Mutational analysis of a minibinder for a Marinobacterium histone acetyltransferase

The surface that the binder covers on its target, a histone acetyltransferase from Marinobacterium, runs along the edge of a β-sheet, from a hydrophobic patch bordered by arginines to a group of loops and the start of a helix. The 75-residue minibinder meets it with its second strand and first helix. All structures and outcomes are computed estimates of the interface, untested by experiment.

Target sequence: MNELTTDPKQFLAWLYRSIPLTTAMQIERLEYDGRSLELHVPLAPNVNDKGTGFGGSISALATLTGWCMTTLYLREQGLDCDVVIADAHQSYKSPIKEAFFARVRLPDQAACDHLLNRIGERDRGRLDLEIEVLCGEQVAFVMQGRYVAIKR

Starting binder: NDLDGVELFIIVTIRYDPDENTLDVDFSPSFDGDDDDEDTYFDLVFKYADKIAAAFAKAMLIADFLKQQIFHGNS

Predicted structure:
């Protein structure tokens, strides 16, 4: 297995091996184009006792999506980093009653360049991302996450 | 380790906005006794990564409980 793969299917397989608990979300689709990422999940394994999306799963999917975007971006740059979320603001806007997905897009190039420059200078950097969780066309949850990376 | 003696504070703010019907969660670790040196901040985040992750998980469980109370039975 390529440890630095950016191929969607290989990356998902690597993710499940690296963080086995993510298999419980049953990610059905990983869509990645180098600049944005979507992770799609069914409702059933991510449901609370009231029949709506479990807030813990919604938050975890959003956190994971930002983590994956940061990891994939760094891999595109040839960098193998440890990535953690350090800071987050989350807004639960509406209940989720069917299958849902999280999406994230890289910020502007200046922010991406700053991350790479800091890693080049000091082996560590920060990337701030905005992640949305959608059910159909409805944005049900938004997160601003600060991801910190350290070069291995 | 020249990071000894730095205290980690984890501030979790959970707020309900009745006008927007949203539940907002702000998770913000803070390090007391440290200068505003960015390299030190990164070192502390990775040093305390497990404690930060544990606090974040607790915050998510609390937020889910409150979310259920707000949205349950109102549809």
């Amino acid at each position: 297995m390529n440890e630095l793969t950016t191929d969607p299917k290989q990356f998902l397989a690597w993710l499940y091996r690296s963080i086995p608990l993510t298999t419980a979300m049953q990610i059905e689709r990983l869509e990645y184009d180098g600049r944005s990422l979507e992770l799609h999940v069914p409702l059933a394994p991510n449901v609370n006792d009231k029949g709506t999306g479990f807030g813990g799963s919604i938050s975890a999917l959003a956190t994971l999506t930002g983590w994956c975007m940061t990891t994939l971006y760094l891999r595109e740059q040839g960098l193998d980093c440890d990535v953690v979320i350090a800071d987050a603001h989350q807004s639960y806007k509406s209940p989720i009653k069917e299958a849902f997905f999280a999406r994230v897009r890289l910020p502007d190039q200046a922010a991406c360049d700053h991350l790479l420059n800091r890693i080049g200078e000091r082996d560590r950097g920060r990337l701030d991302l905005e992640i949305e969780v959608l059910c159909g066309e409805q944005v049900a949850f938004v997160m601003q996450g600060r991801y910190v990376a350290i070069k291995r | 380790n020249d990071l000894d003696g730095v205290e980690l504070f984890i501030i979790v703010t959970i707020r309900y906005d009745p006008d927007e019907n949203t539940l907002d969660v702000d998770f913000s670790p803070s390090f007391d006794g440290d200068d505003d040196d960015e390299d030190t901040y990164f070192d502390l985040v990775f040093k305390y990564a497990d404690k930060i992750a544990a606090a974040f998980a607790k915050a998510m469980l609390i937020a889910d409980f409150l979310k259920q109370q707000i949205f349950h039975g109102n549809s």

Initially, binder residues L23, V25 and F27 form backbone hydrogen bonds with target Y92, Q90 and A88, while the helix lies alongside. Each step applies script-chosen mutations to the current lead, the best design so far. Mutated positions always belong to the binder.

1. V to I at position 25 and F to Y at position 42 leave predicted affinity about the same. I25 keeps its backbone bond and adds contact with target Q90 and Y92. Y42 lies against target R124, G125, R126 and V148 as phenylalanine does, with no new bond for its hydroxyl. The starting design remains the current lead.

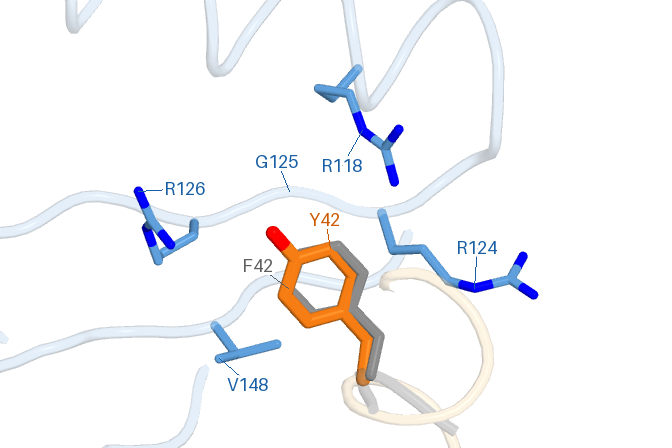
F to Y at position 42 near target R118, R124, G125, R126 and V148, with the old side chain gray, the new one orange and target residues blue. In every panel, a dashed line is a polar contact in that particular model; the text follows the consensus of the predictions, so the two can differ.

2. With D to V at position 24 and Y to L at position 41, predicted affinity is essentially unchanged. Valine cannot keep the hydrogen bond to target S91, and leucine gives up a marginal contact with target A86 and R146. Neither interaction appears essential here, and neither mutation is kept.

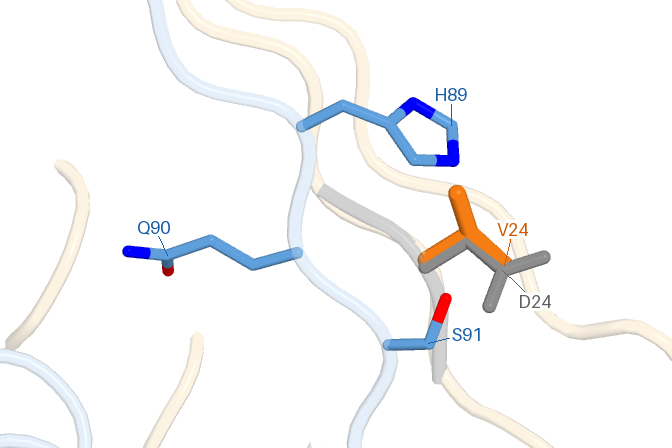
D to V at position 24, beside target H89, Q90 and S91.

3. S to R at position 28 and F to N at position 42 give much higher predicted affinity. R28 rests against target D87, which serine only grazes, placing positive charge by an acid. N42 retains target R124, R126 and V148 but leaves G125, while binder E38 shifts from target R118 toward H114 and R126. Charge matching or relief of crowding could explain the gain. This design becomes the current lead.

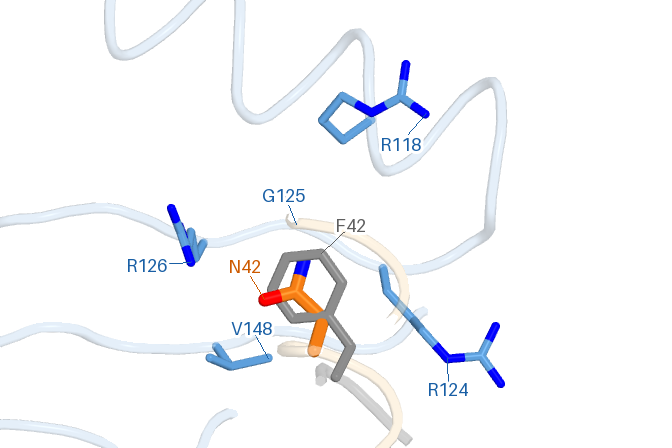
F to N at position 42, beside target R124, G125, R126 and V148.

4. After E to Y at position 38, M to A at position 60 and D to E at position 64, predicted affinity is higher. Y38 trades a salt bridge with target R126 for a hydrogen bond to its backbone, and adds contact with target R118 and G125. Binder A60 draws back from target S59. The longer E64 keeps the bond to target G55 and adds one to N48, despite nearing the like-charged target D49. All three carry forward, their separate contributions unresolved.

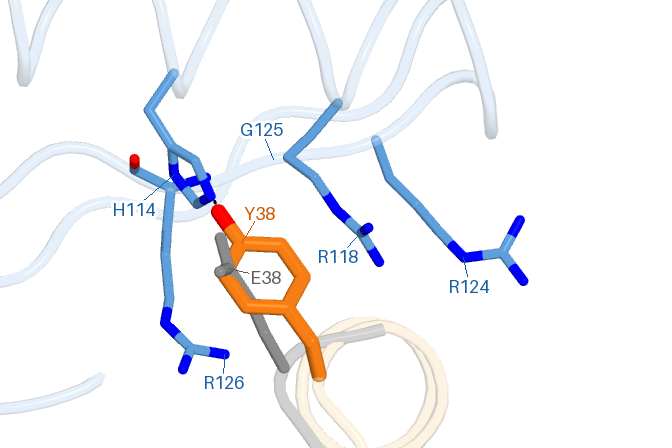
E to Y at position 38, beside target H114, R118, G125 and R126.

5. F to V at position 27 and N to V at position 42 yield higher predicted affinity. V27 preserves the backbone pairing with target A88. V42 gives up a hydrogen bond to target R126 but touches I150 as well as V148, suggesting that a compact nonpolar group suits this patch. Both mutations enter the current lead.

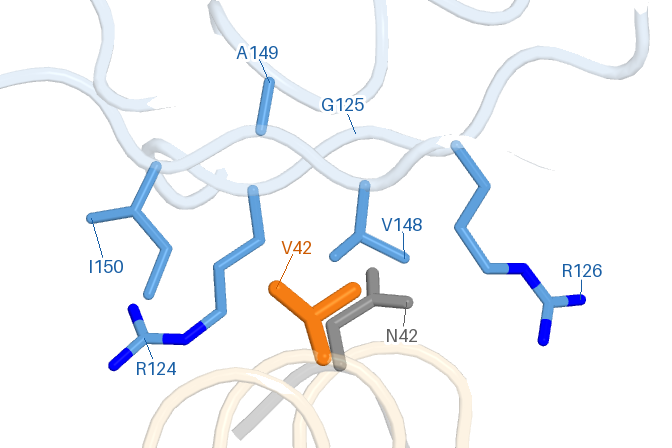
N to V at position 42, beside target R124, R126, V148 and I150.

6. For P to I at position 29 with V to A at position 42, predicted affinity is lower. I29 loosens contact with target A86 and D87, and A42 retains only target R124. Alanine may be too small for the patch, although losing proline could also matter. The current lead stands.

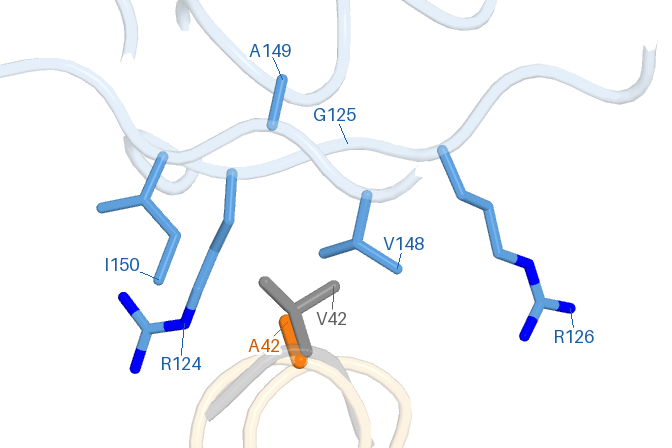
V to A at position 42, beside target R124, R126, V148 and I150.

7. D to N at position 24 and F to M at position 46 make little difference to predicted affinity. N24 still hydrogen-bonds to target S91. M46 holds target D82, V84 and I150 while losing V83, V148 and A149, so a long, flexible hydrophobic chain seems an adequate substitute. Neither is adopted.

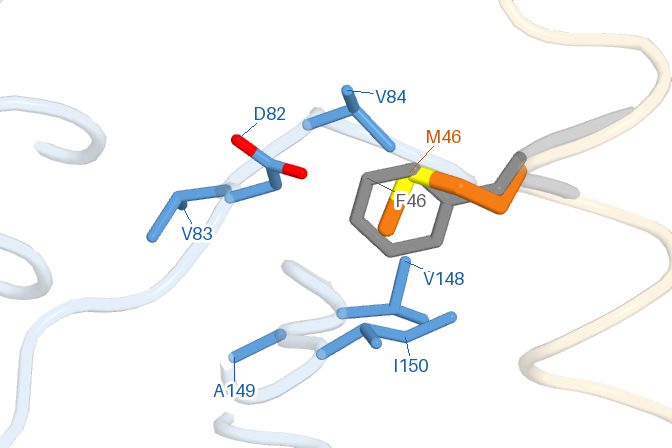
F to M at position 46, beside target D82 to V84 and V148 to I150.

8. Pairing F to M at position 46 with A to M at position 60 gives much lower predicted affinity. M46 again covers less of its patch, and M60 presses against target G56, S59 and A60. Since step 7 tolerates M46, the likelier cause is bulk at position 60, where the binder helix passes the target helix. The pair is discarded.

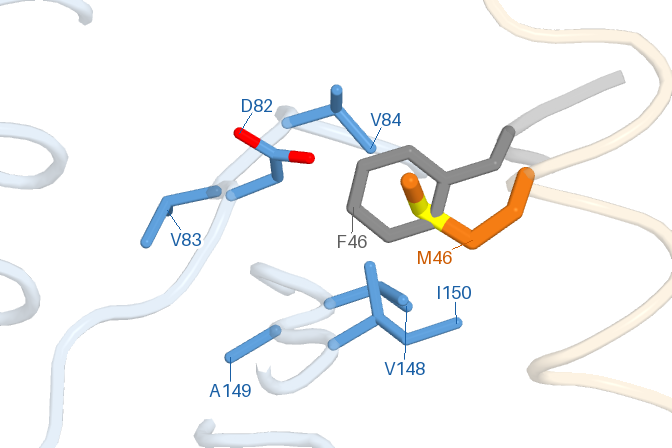
F to M at position 46, with target V84, V148 and I150.

9. With F to L at position 46, I to M at position 52 and F to K at position 71, predicted affinity is lower. L46 reaches only target V148 and I150, and K71 loses the ring's contact with target Y92 through P95. M52 gains target A86, apparently too little to compensate, and the current lead is retained.

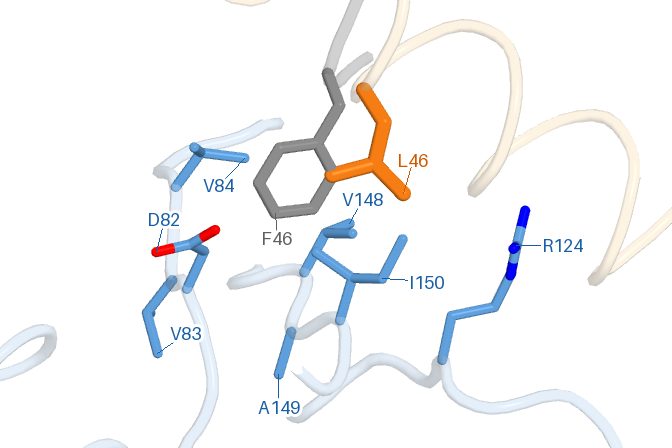
F to L at position 46, beside target D82, V84, V148 and I150.

10. V to F at position 45 and F to Y at position 71 result in much lower predicted affinity. F45 meets the same target residues as valine, A86 and V148, while Y71 hydrogen-bonds to the target backbone from Y92 to S94. Binder D39 loses its salt bridge to target R122. Either larger side chain may displace the helix, and neither is kept.

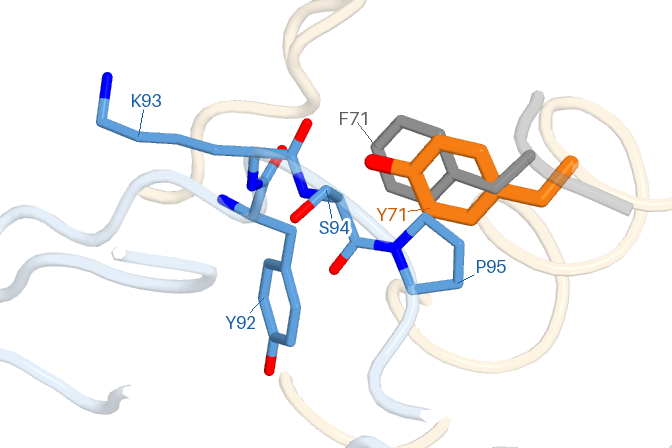
F to Y at position 71, beside target Y92, K93, S94 and P95.

11. D to S at position 43, F to V at position 46 and F to H at position 71 together give lower predicted affinity. S43 forfeits the salt bridge to target R124, and V46 touches only target I150, whereas H71 preserves most of the loop contact. The two shortened side chains are the more plausible cause. The set is dropped.

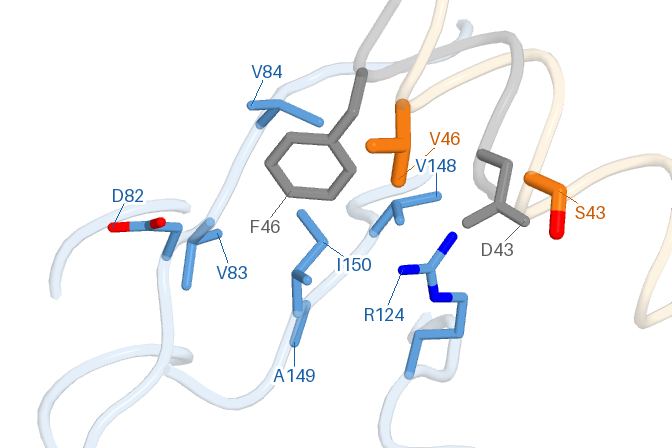
F to V at position 46 and D to S at position 43, beside target V84, R124, V148 and I150.

12. Following N to S at position 21 and D to N at position 26, predicted affinity holds steady. Position 21 stays peripheral. N26 gains a hydrogen bond to target H89, perhaps offset as binder R28 and Y41 lose their polar links to target D87. The current lead is unchanged.

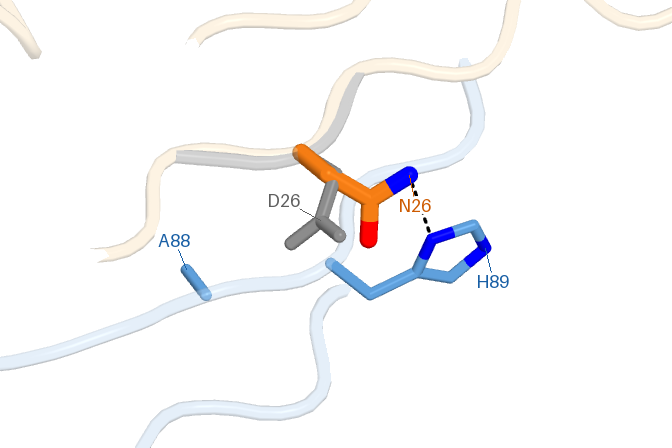
D to N at position 26, beside target A88 and H89.

13. D to V at position 26, R to Q at position 28 and F to K at position 71 leave predicted affinity similar. V26 touches target H89, Q28 meets target D87 without a salt bridge, and K71 again leaves the loop. Neither that bridge nor the F71 ring seems indispensable, which points to position 46 or 52 in step 9. Nothing carries forward.

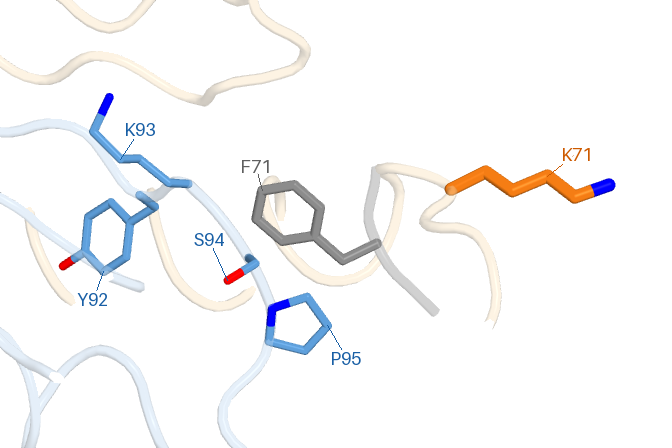
F to K at position 71, beside target Y92 through P95.

14. With D to E at position 24 and Y to Q at position 38, predicted affinity is about level. E24 hydrogen-bonds to target H89 as well as S91, while Q38 only skims target H114, R118 and R126. The effects may cancel or both be small, and the current lead stays.

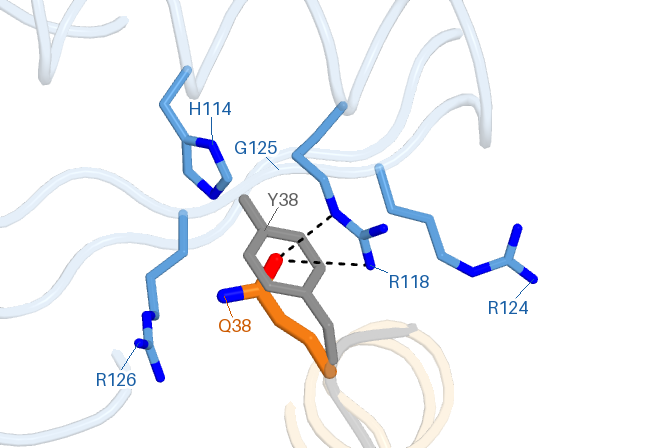
Y to Q at position 38, beside target H114, R118 and R126.

15. L to V at position 23, Y to L at position 38 and F to W at position 71 produce comparable predicted affinity. V23 still pairs with target Y92, and W71 covers the same loop. L38 loses the bond to the target backbone but still lies along target R118 and R126. Largely conserved packing probably explains the tolerance. None is adopted.

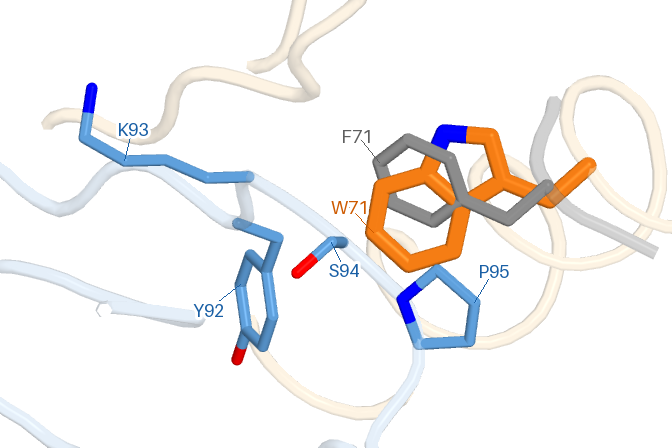
F to W at position 71, beside target Y92 through P95.

16. When Y to P at position 41 joins F to W at position 46 and E to D at position 64, predicted affinity is much lower. P41 abandons target A86, R126, R146 and V148 and the hydrogen bond to D87. W46 covers less than phenylalanine, while D64 keeps its partners. Because step 2 tolerates leucine at position 41, albeit in an earlier design, helix distortion by proline is a reasonable suspect. The variant is rejected.

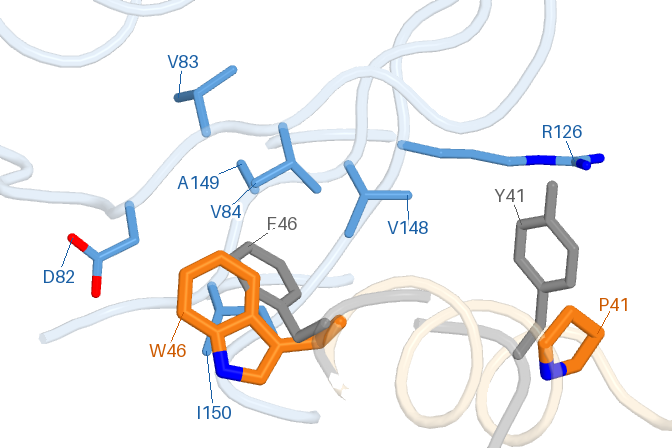
F to W at position 46 and Y to P at position 41, beside target V84, R126, V148 and I150.

17. V to A at position 27, R to L at position 28 and E to A at position 64 lead to much lower predicted affinity. A27 maintains strand pairing, but L28 cannot form the salt bridge to target D87, and A64 loses the hydrogen bonds to target N48 and G55. As step 13 tolerates losing that bridge, truncation at position 64 or 27 seems more likely responsible. None is retained.

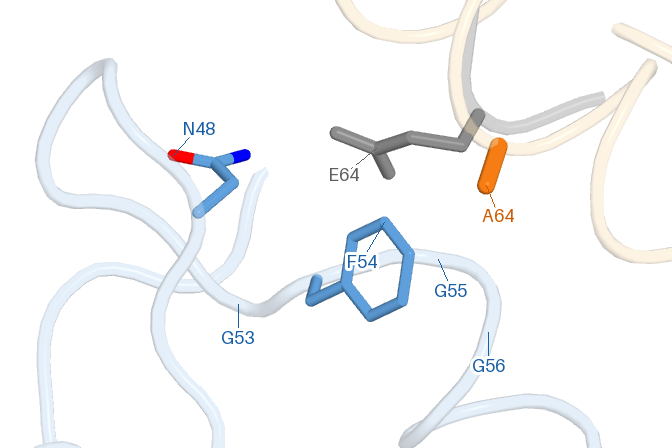
E to A at position 64, beside target N48, F54 and G55.

18. With R to H at position 28 and A to W at position 63, predicted affinity is much lower. H28 hydrogen-bonds to target D87. W63 reaches beyond target Y92 to G55, I58, S59 and F141, but binder L23 and V25 no longer nestle against Y92. The large indole may act as a wedge despite its added contacts. The current lead holds.

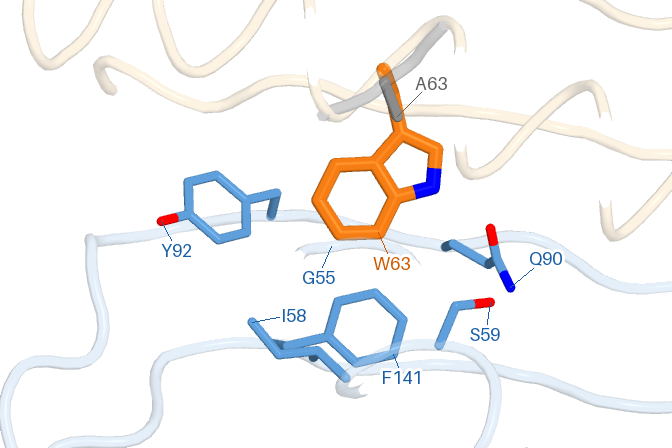
A to W at position 63, beside target G55, I58, S59, Y92 and F141.

19. D to Y at position 39, A to G at position 49 and E to D at position 64 give lower predicted affinity. Y39 replaces salt bridges to target R118 and R122 with hydrogen bonds to R118 and E121. G49 loses a faint contact with target V84, and D64 retains its hydrogen bonds. Lost charge pairing or a helix loosened by glycine could be responsible, and the mutations are set aside.

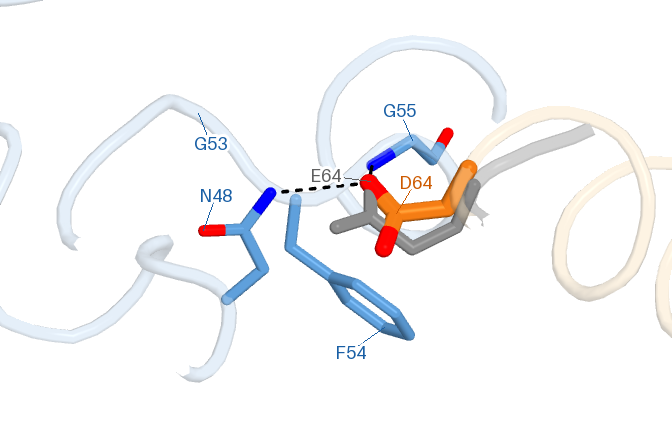
E to D at position 64, beside target N48, G53, F54 and G55.

The best design overall comes from step 5, with much higher predicted affinity than the start. It carries the new residues V27, R28, Y38, V42, A60 and E64.

Final binder: NDLDGVELFIIVTIRYDPDENTLDVDVRPSFDGDDDDYDTYVDLVFKYADKIAAAFAKAALIAEFLKQQIFHGNS

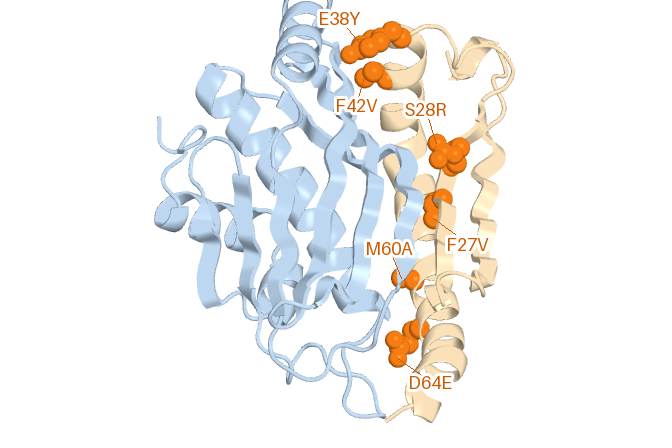
The final complex, with the target pale blue, the binder pale orange and side chains that differ from the start as orange spheres.

Against this target, the predictions favor a binder strand paired through positions 23, 25 and 27 with target Y92, Q90 and A88, with some freedom of side chain from positions 23 to 28. On the helix, they favor a medium-sized residue such as valine at position 42 and phenylalanine or methionine at 46, covering the patch around target V148 and I150. Acids at binder positions 39 and 43 complement the bordering arginines, and binder Y41 reaches target D87. Farther along, the preferred pattern is alanine at positions 60 and 63, with a carboxylate at 64 bonding to target N48 and G55. Positions 38 and 71 accept several substitutions.

The predictions disfavor bulk at binder positions 60 and 63 and possibly 45, alanine at 42 or 64, shorter aliphatic residues at 46, and proline or glycine within the helix. Because every step combines mutations, these preferences remain inferences.